Nanobody design against a Flavobacteriaceae DUF4174 protein

A lysine on one strand of the target, a DUF4174 domain-containing protein from Flavobacteriaceae, lies beside the starting nanobody's CDR3 loop, offering it both a positive charge and a long hydrocarbon stem. All structures and outcomes here are computed predictions, untested by experiment.

Target sequence: MKLLVAIAAFLMTYTISSQDLATFKWQKRLVVLVSSNWESEPVQEQLNLFDLNKKEIEERELLLIKLSPLSKELKNYGIDKSFKGVLLIGKDGELKSRYNMVVQPSTLFELVDNMPMRQAEIRNRH

Starting nanobody: QVQLVESGGSLVQPGGSLRLSCAASGRTVSDLNMGWFRQAPGKEREFVAAINSVLGTTNYADSAKGRFTLSRDNTKNTVYLQMNSLKPDDTAVYYCAADPIYIELTLPELFAYWGQGTQVTVSS

Backbone model:
């Protein structure tokens, strides 16, 4: 009886915690921040740099995402549990680059601006 | 920055209903991922319900599904938690949380902004 109750409680806990980044495929480019300590100075500096560049981030349809290093989503990109930093994921859902914190937003913008889909988007705007 | 103020916590009998409010300032609630967490004495803070800003979708803990409803009122810049069929196990301090960045909504450590909490007590 106690073992069956413990197994059921354990399974219920696991069913409520998943996040699916595939939802954003063909909708947004993703800038994924991975950290185990959101109060640390490098993370806070990184967040501040992104906030100061909010307009340019929005212009490129970049969505900021916070993840724990233990997030199961990271296995989809070949990222191990020791990684902390910033990932850039294209609209096709593929990992384009990864960086240690702190990365300048302009570094990300230059990479995005060289993507064929980004160049097509720029051509189609009036 | 964002400030969050909860209200509506009260003493209710089992089977009763209660609506919690979380008024936000500093940012529009439609631009925030917002959620409710609760903490009973001696327990870890646990997820109750949340809405993500980008997709507008809601998530509920299993213990809340079918009984609790999360909603937003953009004109009052407020998020609500309607709680029906309350049970003694629902007794806790309820906290509103928010973050402008897309996060896993069930993980309290990812939320940057927190309210002060409002006490909900379900007792006969």
């Amino acid at each position: 009886m106690k073992l069956l109750v413990a197994i059921a409680a354990f399974l219920m806990t696991y069913t409520i915690s998943s996040q699916d980044l595939a939802t954003f495929k063909w909708q947004k480019r993703l800038v994924v921040l991975v950290s185990s300590n959101w109060e640390s100075e490098p993370v806070q500096e990184q967040l501040n740099l992104f906030d100061l560049n909010k307009k340019e981030i929005e212009e490129r349809e970049l969505l900021l995402i916070k993840l724990s290093p233990l997030s199961k989503e990271l296995k989809n990109y070949g990222i191990d549990k020791s990684f902390k930093g910033v990932l850039l994921i294209g609209k096709d859902g593929e990992l384009k680059s990864r960086y240690n914190m702190v990365v300048q937003p302009s570094t990300l913008f230059e990479l995005v601006d060289n993507m064929p889909m980004r160049q097509a988007e720029i051509r189609n705007r009036h | 920055q964002v400030q969050l103020v909860e209200s509506g916590g009260s003493l209710v009998q089992p089977g009763g209903s209660l609506r919690l409010s979380c008024a936000a300032s500093g940012r529009t609630v439609s631009d925030l991922n917002m959620g409710w967490f609760r903490q009973a004495p001696g327990k870890e803070r646990e997820f109750v319900a949340a809405i993500n800003s980008v997709l507008g979708t809601t998530n509920y803990a299993d213990s809340a599904k079918g009984r609790f409803t999360l909603s937003r009122d953009n004109t009052k810049n407020t998020v609500y938690l309607q709680m029906n069929s309350l049970k003694p196990d629902d007794t806790a301090v309820y906290y509103c949380a928010a973050d402008p960045i897309y996060i896993e909504l069930t993980l309290p450590e990812l939320f940057a902004y927190w309210g002060q909490g409002t006490q909900v007590t379900v007792s006969s």

Residues are numbered sequentially along each chain, not by an antibody scheme, and the lysine is target K66. Each variant changes the binder and is compared with the parent, the best design so far.

Should A112W be considered a gain-of-binding variant? Binder A112, in CDR3, only grazes target K66.

Result: No, it is predicted to lose binding. The tryptophan reaches target E39 and Q44, but the binder shifts and its R27 loses a salt bridge to target D51. Making room for the large ring probably costs more than the new packing returns.

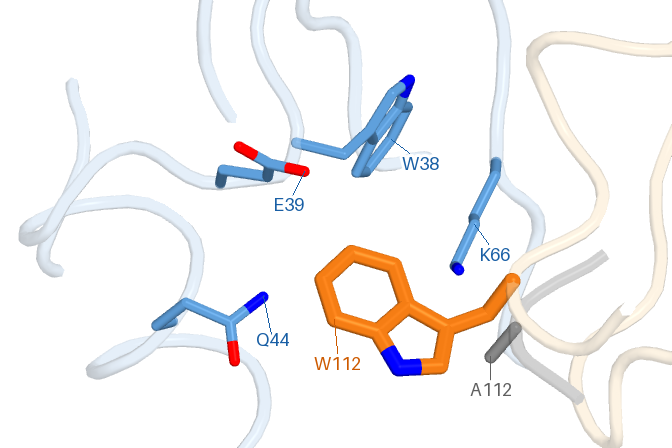
A112W near target W38, E39, Q44 and K66, with the old side chain gray, the new one orange and target residues blue. Throughout, dashed lines are the polar contacts of just the one model drawn; some don't hold up in repeat predictions, and the text doesn't count them.

Would D99I leave the binder binding the target any differently from the parent? Binder D99, in CDR3, forms a salt bridge with target K66.

Result: Yes, it is predicted to bind far more weakly, with no reliable placement on the target. Isoleucine cannot pair with the lysine's charge, which suggests that this salt bridge helps anchor the loop.

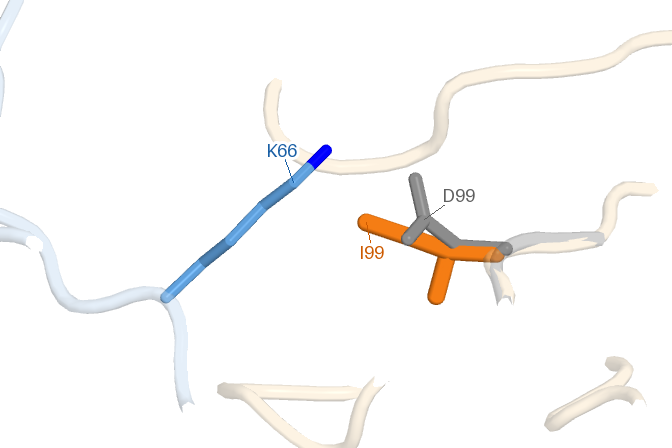
D99I beside target K66, with the variant laid onto the parent's pose.

Should I prioritize I101R with E109Y when choosing which binders to make? In CDR3, I101 rests against target L64, I65 and K66, while E109 just brushes target W38.

Result: No, deprioritize it; predicted binding falls sharply, and no dependable pose emerges. Arginine would put a positive charge on a greasy patch beside K66, a plausible penalty, but its effect cannot be separated from the tyrosine's.

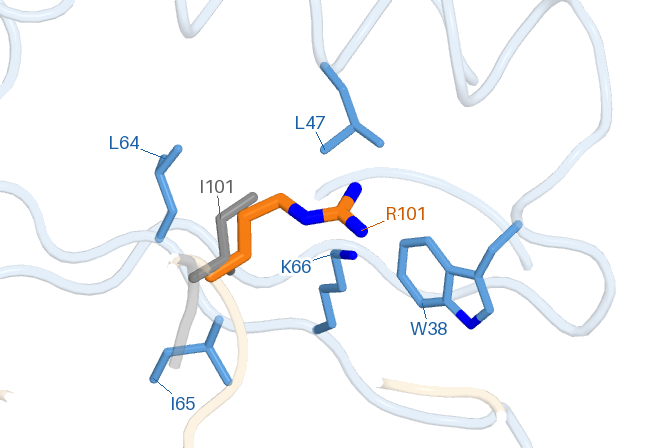
I101R, laid onto the parent's pose, with target W38, L47, L64, I65 and K66.

What's the likely effect of Y102K with E104I? In CDR3, Y102 lies against target Q19, F24 and I65, and its backbone hydrogen-bonds to the backbone of target L64 and K66. Binder E104 also touches Q19.

Result: Likely a large loss in binding, with the binder's position left uncertain. Lysine replaces a ring that suits the hydrophobic F24 and I65, while isoleucine removes a charge near polar Q19. Either or both could be responsible.

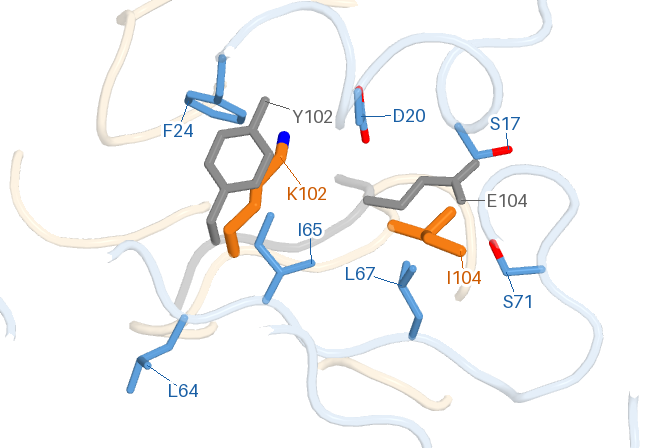
Y102K and E104I with target S17, D20, F24, L64, I65, L67 and S71.

Is Y102H better, worse, or the same as the parent for binding the target? Here the tyrosine that meets target Q19, F24 and I65 changes alone.

Result: About the same, by prediction. Histidine gives up Q19 but keeps the packing on F24 and I65 and the backbone hydrogen bonds. A smaller aromatic ring apparently does the essential work. The parent keeps Y102.

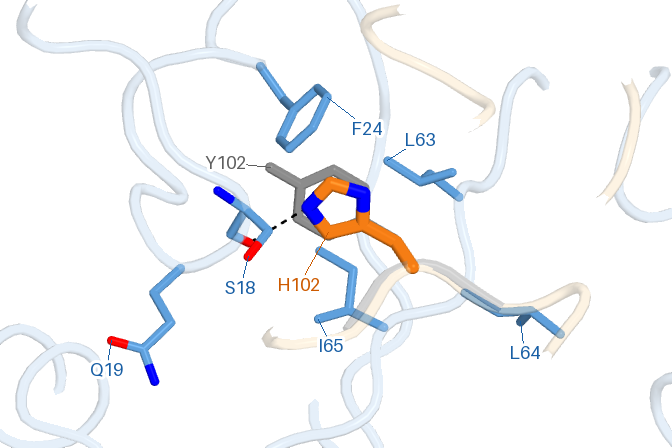
Y102H with target S18, Q19, F24, L63, L64 and I65.

Should L110F be considered a gain-of-binding variant? Binder L110, in CDR3, leans on target W38 and makes a backbone hydrogen bond to target K66.

Result: Yes, it is predicted to gain binding. The pose adjusts, and phenylalanine keeps both interactions while also packing against target K66 and L67. Its broad face probably fills the space between the tryptophan and the strand better than leucine does. L110F is carried forward.

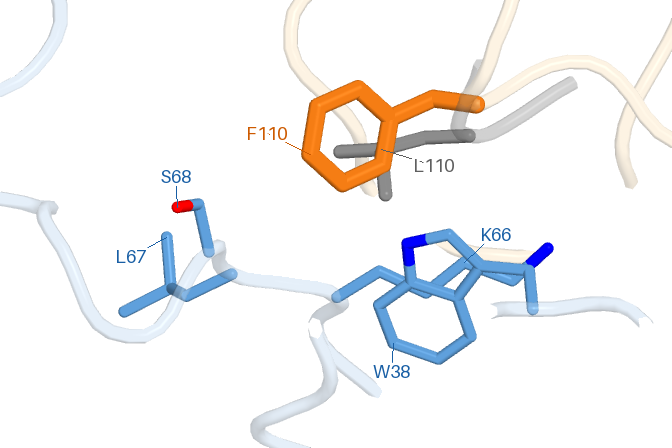
L110F with target W38, K66, L67 and S68.

Would I101D with Y102L bind any differently from the parent? Binder I101 covers target L64, I65 and K66. Its neighbor Y102 now touches target D20, F24 and I65, with the same backbone pairing.

Result: Yes, far more weakly in the prediction, which yields no trustworthy pose. Although aspartate might seem a partner for K66, burying its charge against L64 is probably costly. The ring at 102 goes too, so neither change can be singled out.

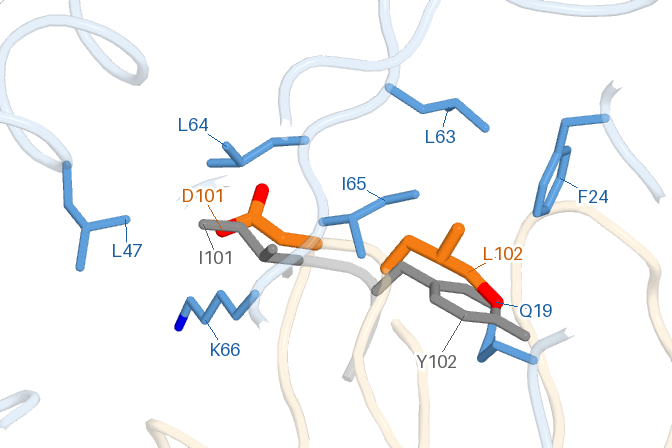
I101D and Y102L with target Q19, F24, L47, L63, L64, I65 and K66.

Should I prioritize F110I? Binder F110 sits against target W38, K66 and L67 and makes the backbone hydrogen bond to K66.

Result: No, deprioritize it; predicted binding falls. Isoleucine retains W38, K66 and the hydrogen bond, but loses L67 as the pose moves. Both leucine and isoleucine trail phenylalanine here, so hydrophobicity alone seems insufficient without the ring's reach.

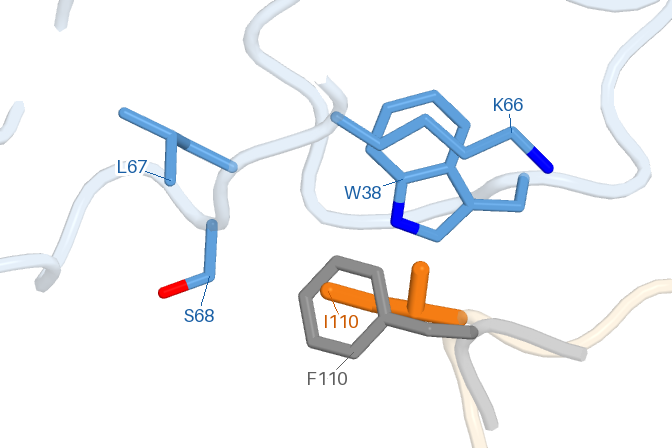
F110I with target W38, K66, L67 and S68.

What's the likely effect of I101L with I103L? Binder I101 contacts target L64, I65 and K66, and I103, also in CDR3, lies along K66.

Result: Likely a gain in binding. L101 keeps L64 and K66 but leaves I65, and L103 stays on K66. The binder resettles, bringing its Y102 onto target L63, its E104 onto target Q19 and its F110 onto target S68. The leucines add no partners themselves, so their different branching may help by letting the loop seat better. Both are carried forward, with their separate shares unknown.

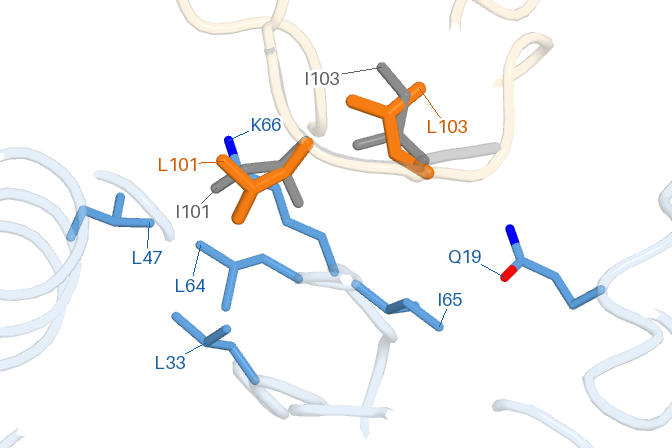
I101L and I103L with target Q19, L33, L47, L64, I65 and K66.

Is D31Y with E109M better, worse, or the same as the parent? Binder D31, in CDR1, has no lasting contact with the target, and E109 only skims target W38.

Result: Much worse, by prediction, with no convincing pose. The contacts do not explain this. Removing two negative charges might alter the loops' shape or their attraction to the target's lysines, but that is conjecture.

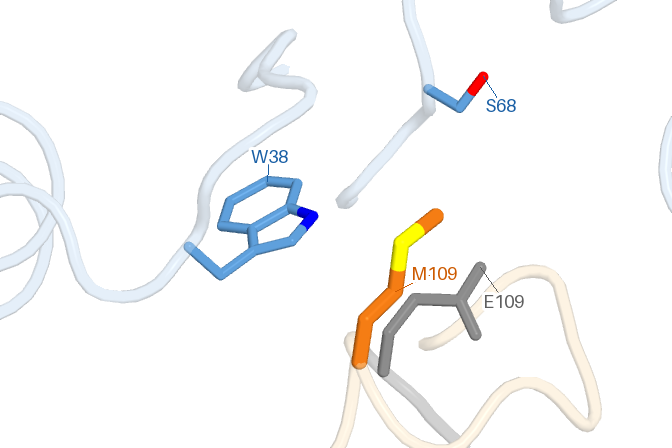
E109M with target W38 and S68.

Should L55R with L103I be considered a gain-of-binding variant? Binder L55, in CDR2, rests on target T23 and F24. L103 lies on target K66, and its change restores the starting residue.

Result: Yes, it is predicted to gain binding. R55 still packs against F24 and adds hydrogen bonds to T23 and the backbone of target D20. I103 stays on K66, while binder E104 slips away from target Q19. Arginine's greasy stem and polar tip plausibly suit this mixed surface, though neither change is tested alone. Both are carried forward.

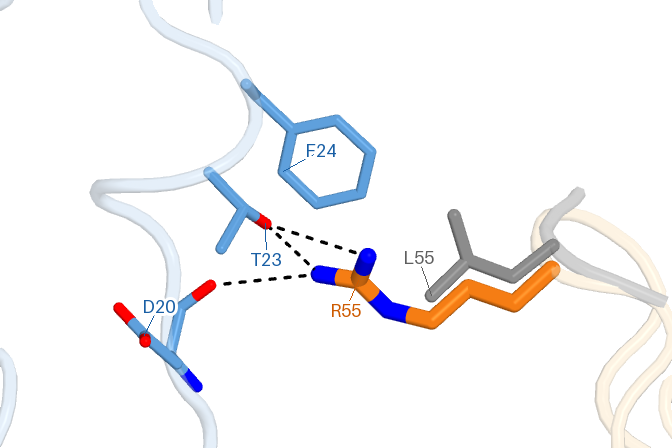
L55R with target D20, T23 and F24.

Would Y102L alone bind any differently from the parent? Binder Y102 now nestles among target Q19, L21, F24, L63 and I65, its backbone still paired with L64 and K66.

Result: Yes, it is predicted to bind more weakly. Leucine preserves the backbone bonds and the packing on F24 and I65, but loses the rest. Histidine made those same contacts without penalty in an earlier parent, so a flat ring may matter more than the breadth of contact.

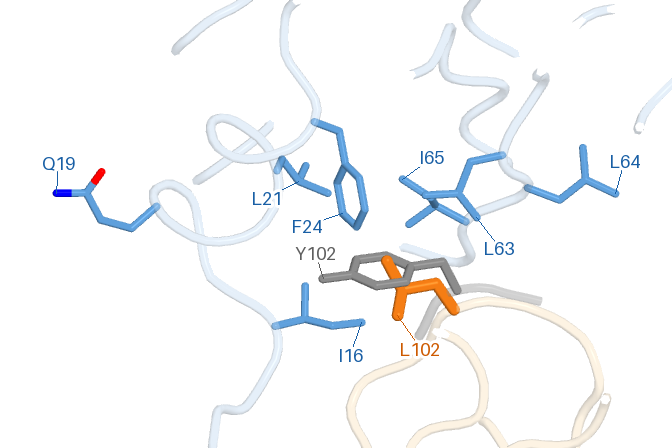
Y102L with target I16, Q19, L21, F24, L63, L64 and I65.

Should I prioritize E104L? Binder E104 makes only glancing contact with target S17, S18 and Q19.

Result: No, deprioritize it; predicted binding falls steeply. Leucine packs against Q19, but binder R55 loses its hydrogen bond to target T23. This polar stretch may prefer glutamate to a greasy neighbor, although the contacts hardly account for so large a drop.

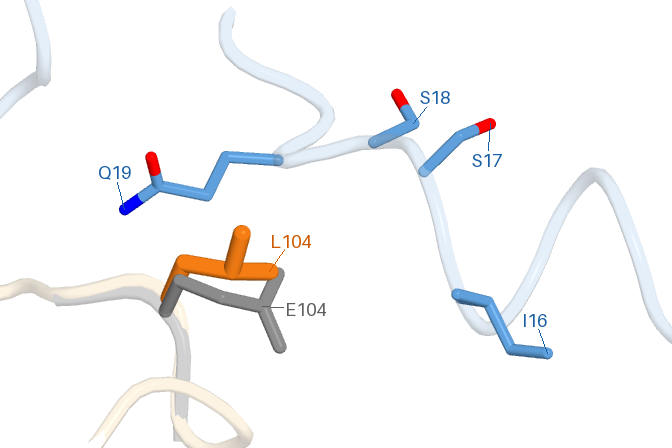
E104L with target I16, S17, S18 and Q19.

What's the likely effect of R27Y? Binder R27, in CDR1, forms a salt bridge with target D51 while sitting near the like charge of target K54.

Result: Likely a loss in binding. Tyrosine packs against K54 and removes the repulsion, but gives up the salt bridge, which appears to be worth more.

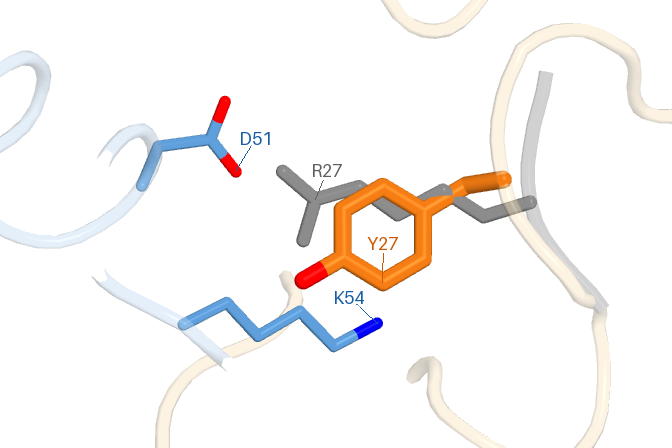
R27Y with target D51 and K54.

Is L101F with Y102R better, worse, or the same as the parent? Binder L101 touches target L64 and K66, and Y102 spans target Q19, L21, F24, L63 and I65.

Result: Much worse, by prediction. F101 reaches further, adding target L33, L47 and F50, but R102 keeps only F24 and the backbone bonds. In CDR2, V54 and R55 both come off target F24, and R55 loses its hydrogen bond to T23. The bulkier ring may displace the binder, arginine may suit the hydrophobic site poorly, or both.

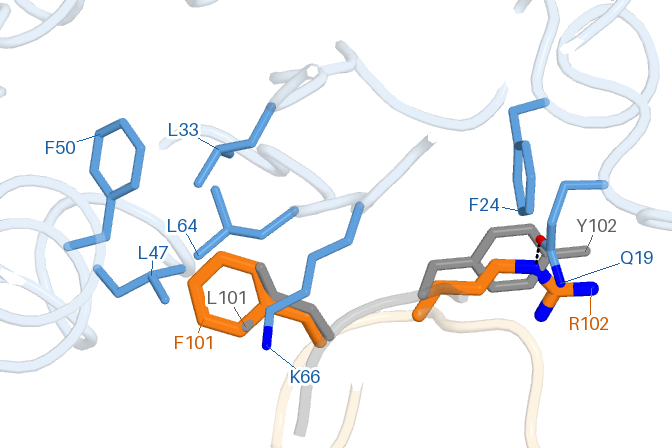
L101F and Y102R with target Q19, F24, L33, L47, F50, L64 and K66.

The best design overall carries L55R, I101L and L110F. It is predicted to bind far better than the starting nanobody, with a confidently modelled interface.

Final nanobody: QVQLVESGGSLVQPGGSLRLSCAASGRTVSDLNMGWFRQAPGKEREFVAAINSVRGTTNYADSAKGRFTLSRDNTKNTVYLQMNSLKPDDTAVYYCAADPLYIELTLPEFFAYWGQGTQVTVSS

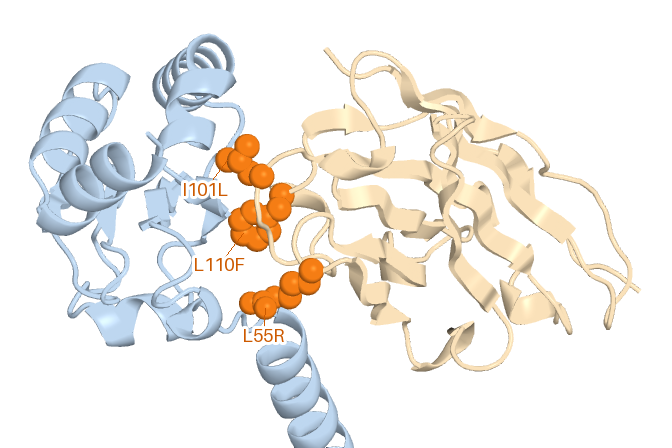
The final complex, with the target pale blue, the binder pale orange and side chains that differ from the start shown as orange spheres.

For this target, the predictions favor a CDR3 that pairs its backbone with the strand at L64 and K66 and surrounds that lysine, with an acid at binder 99 and aliphatic side chains at 101 and 103. They favor an aromatic ring at binder 102 against target F24 and I65, and phenylalanine at 110 between target W38 and L67. Around this core, the favored design has binder R27 paired with target D51, binder V54 on target F24, and binder R55 hydrogen-bonding to target D20 and T23.

The predictions argue against removing either salt bridge, replacing the rings at 102 or 110 with aliphatic side chains, or putting tryptophan at 112 or leucine at 104. Charges at 101 or 102 and loss of the acids at 31 and 109 also look unfavorable, though these appear only in paired changes. New contacts at one position are a poor guide when they come at the expense of the rest of the interface.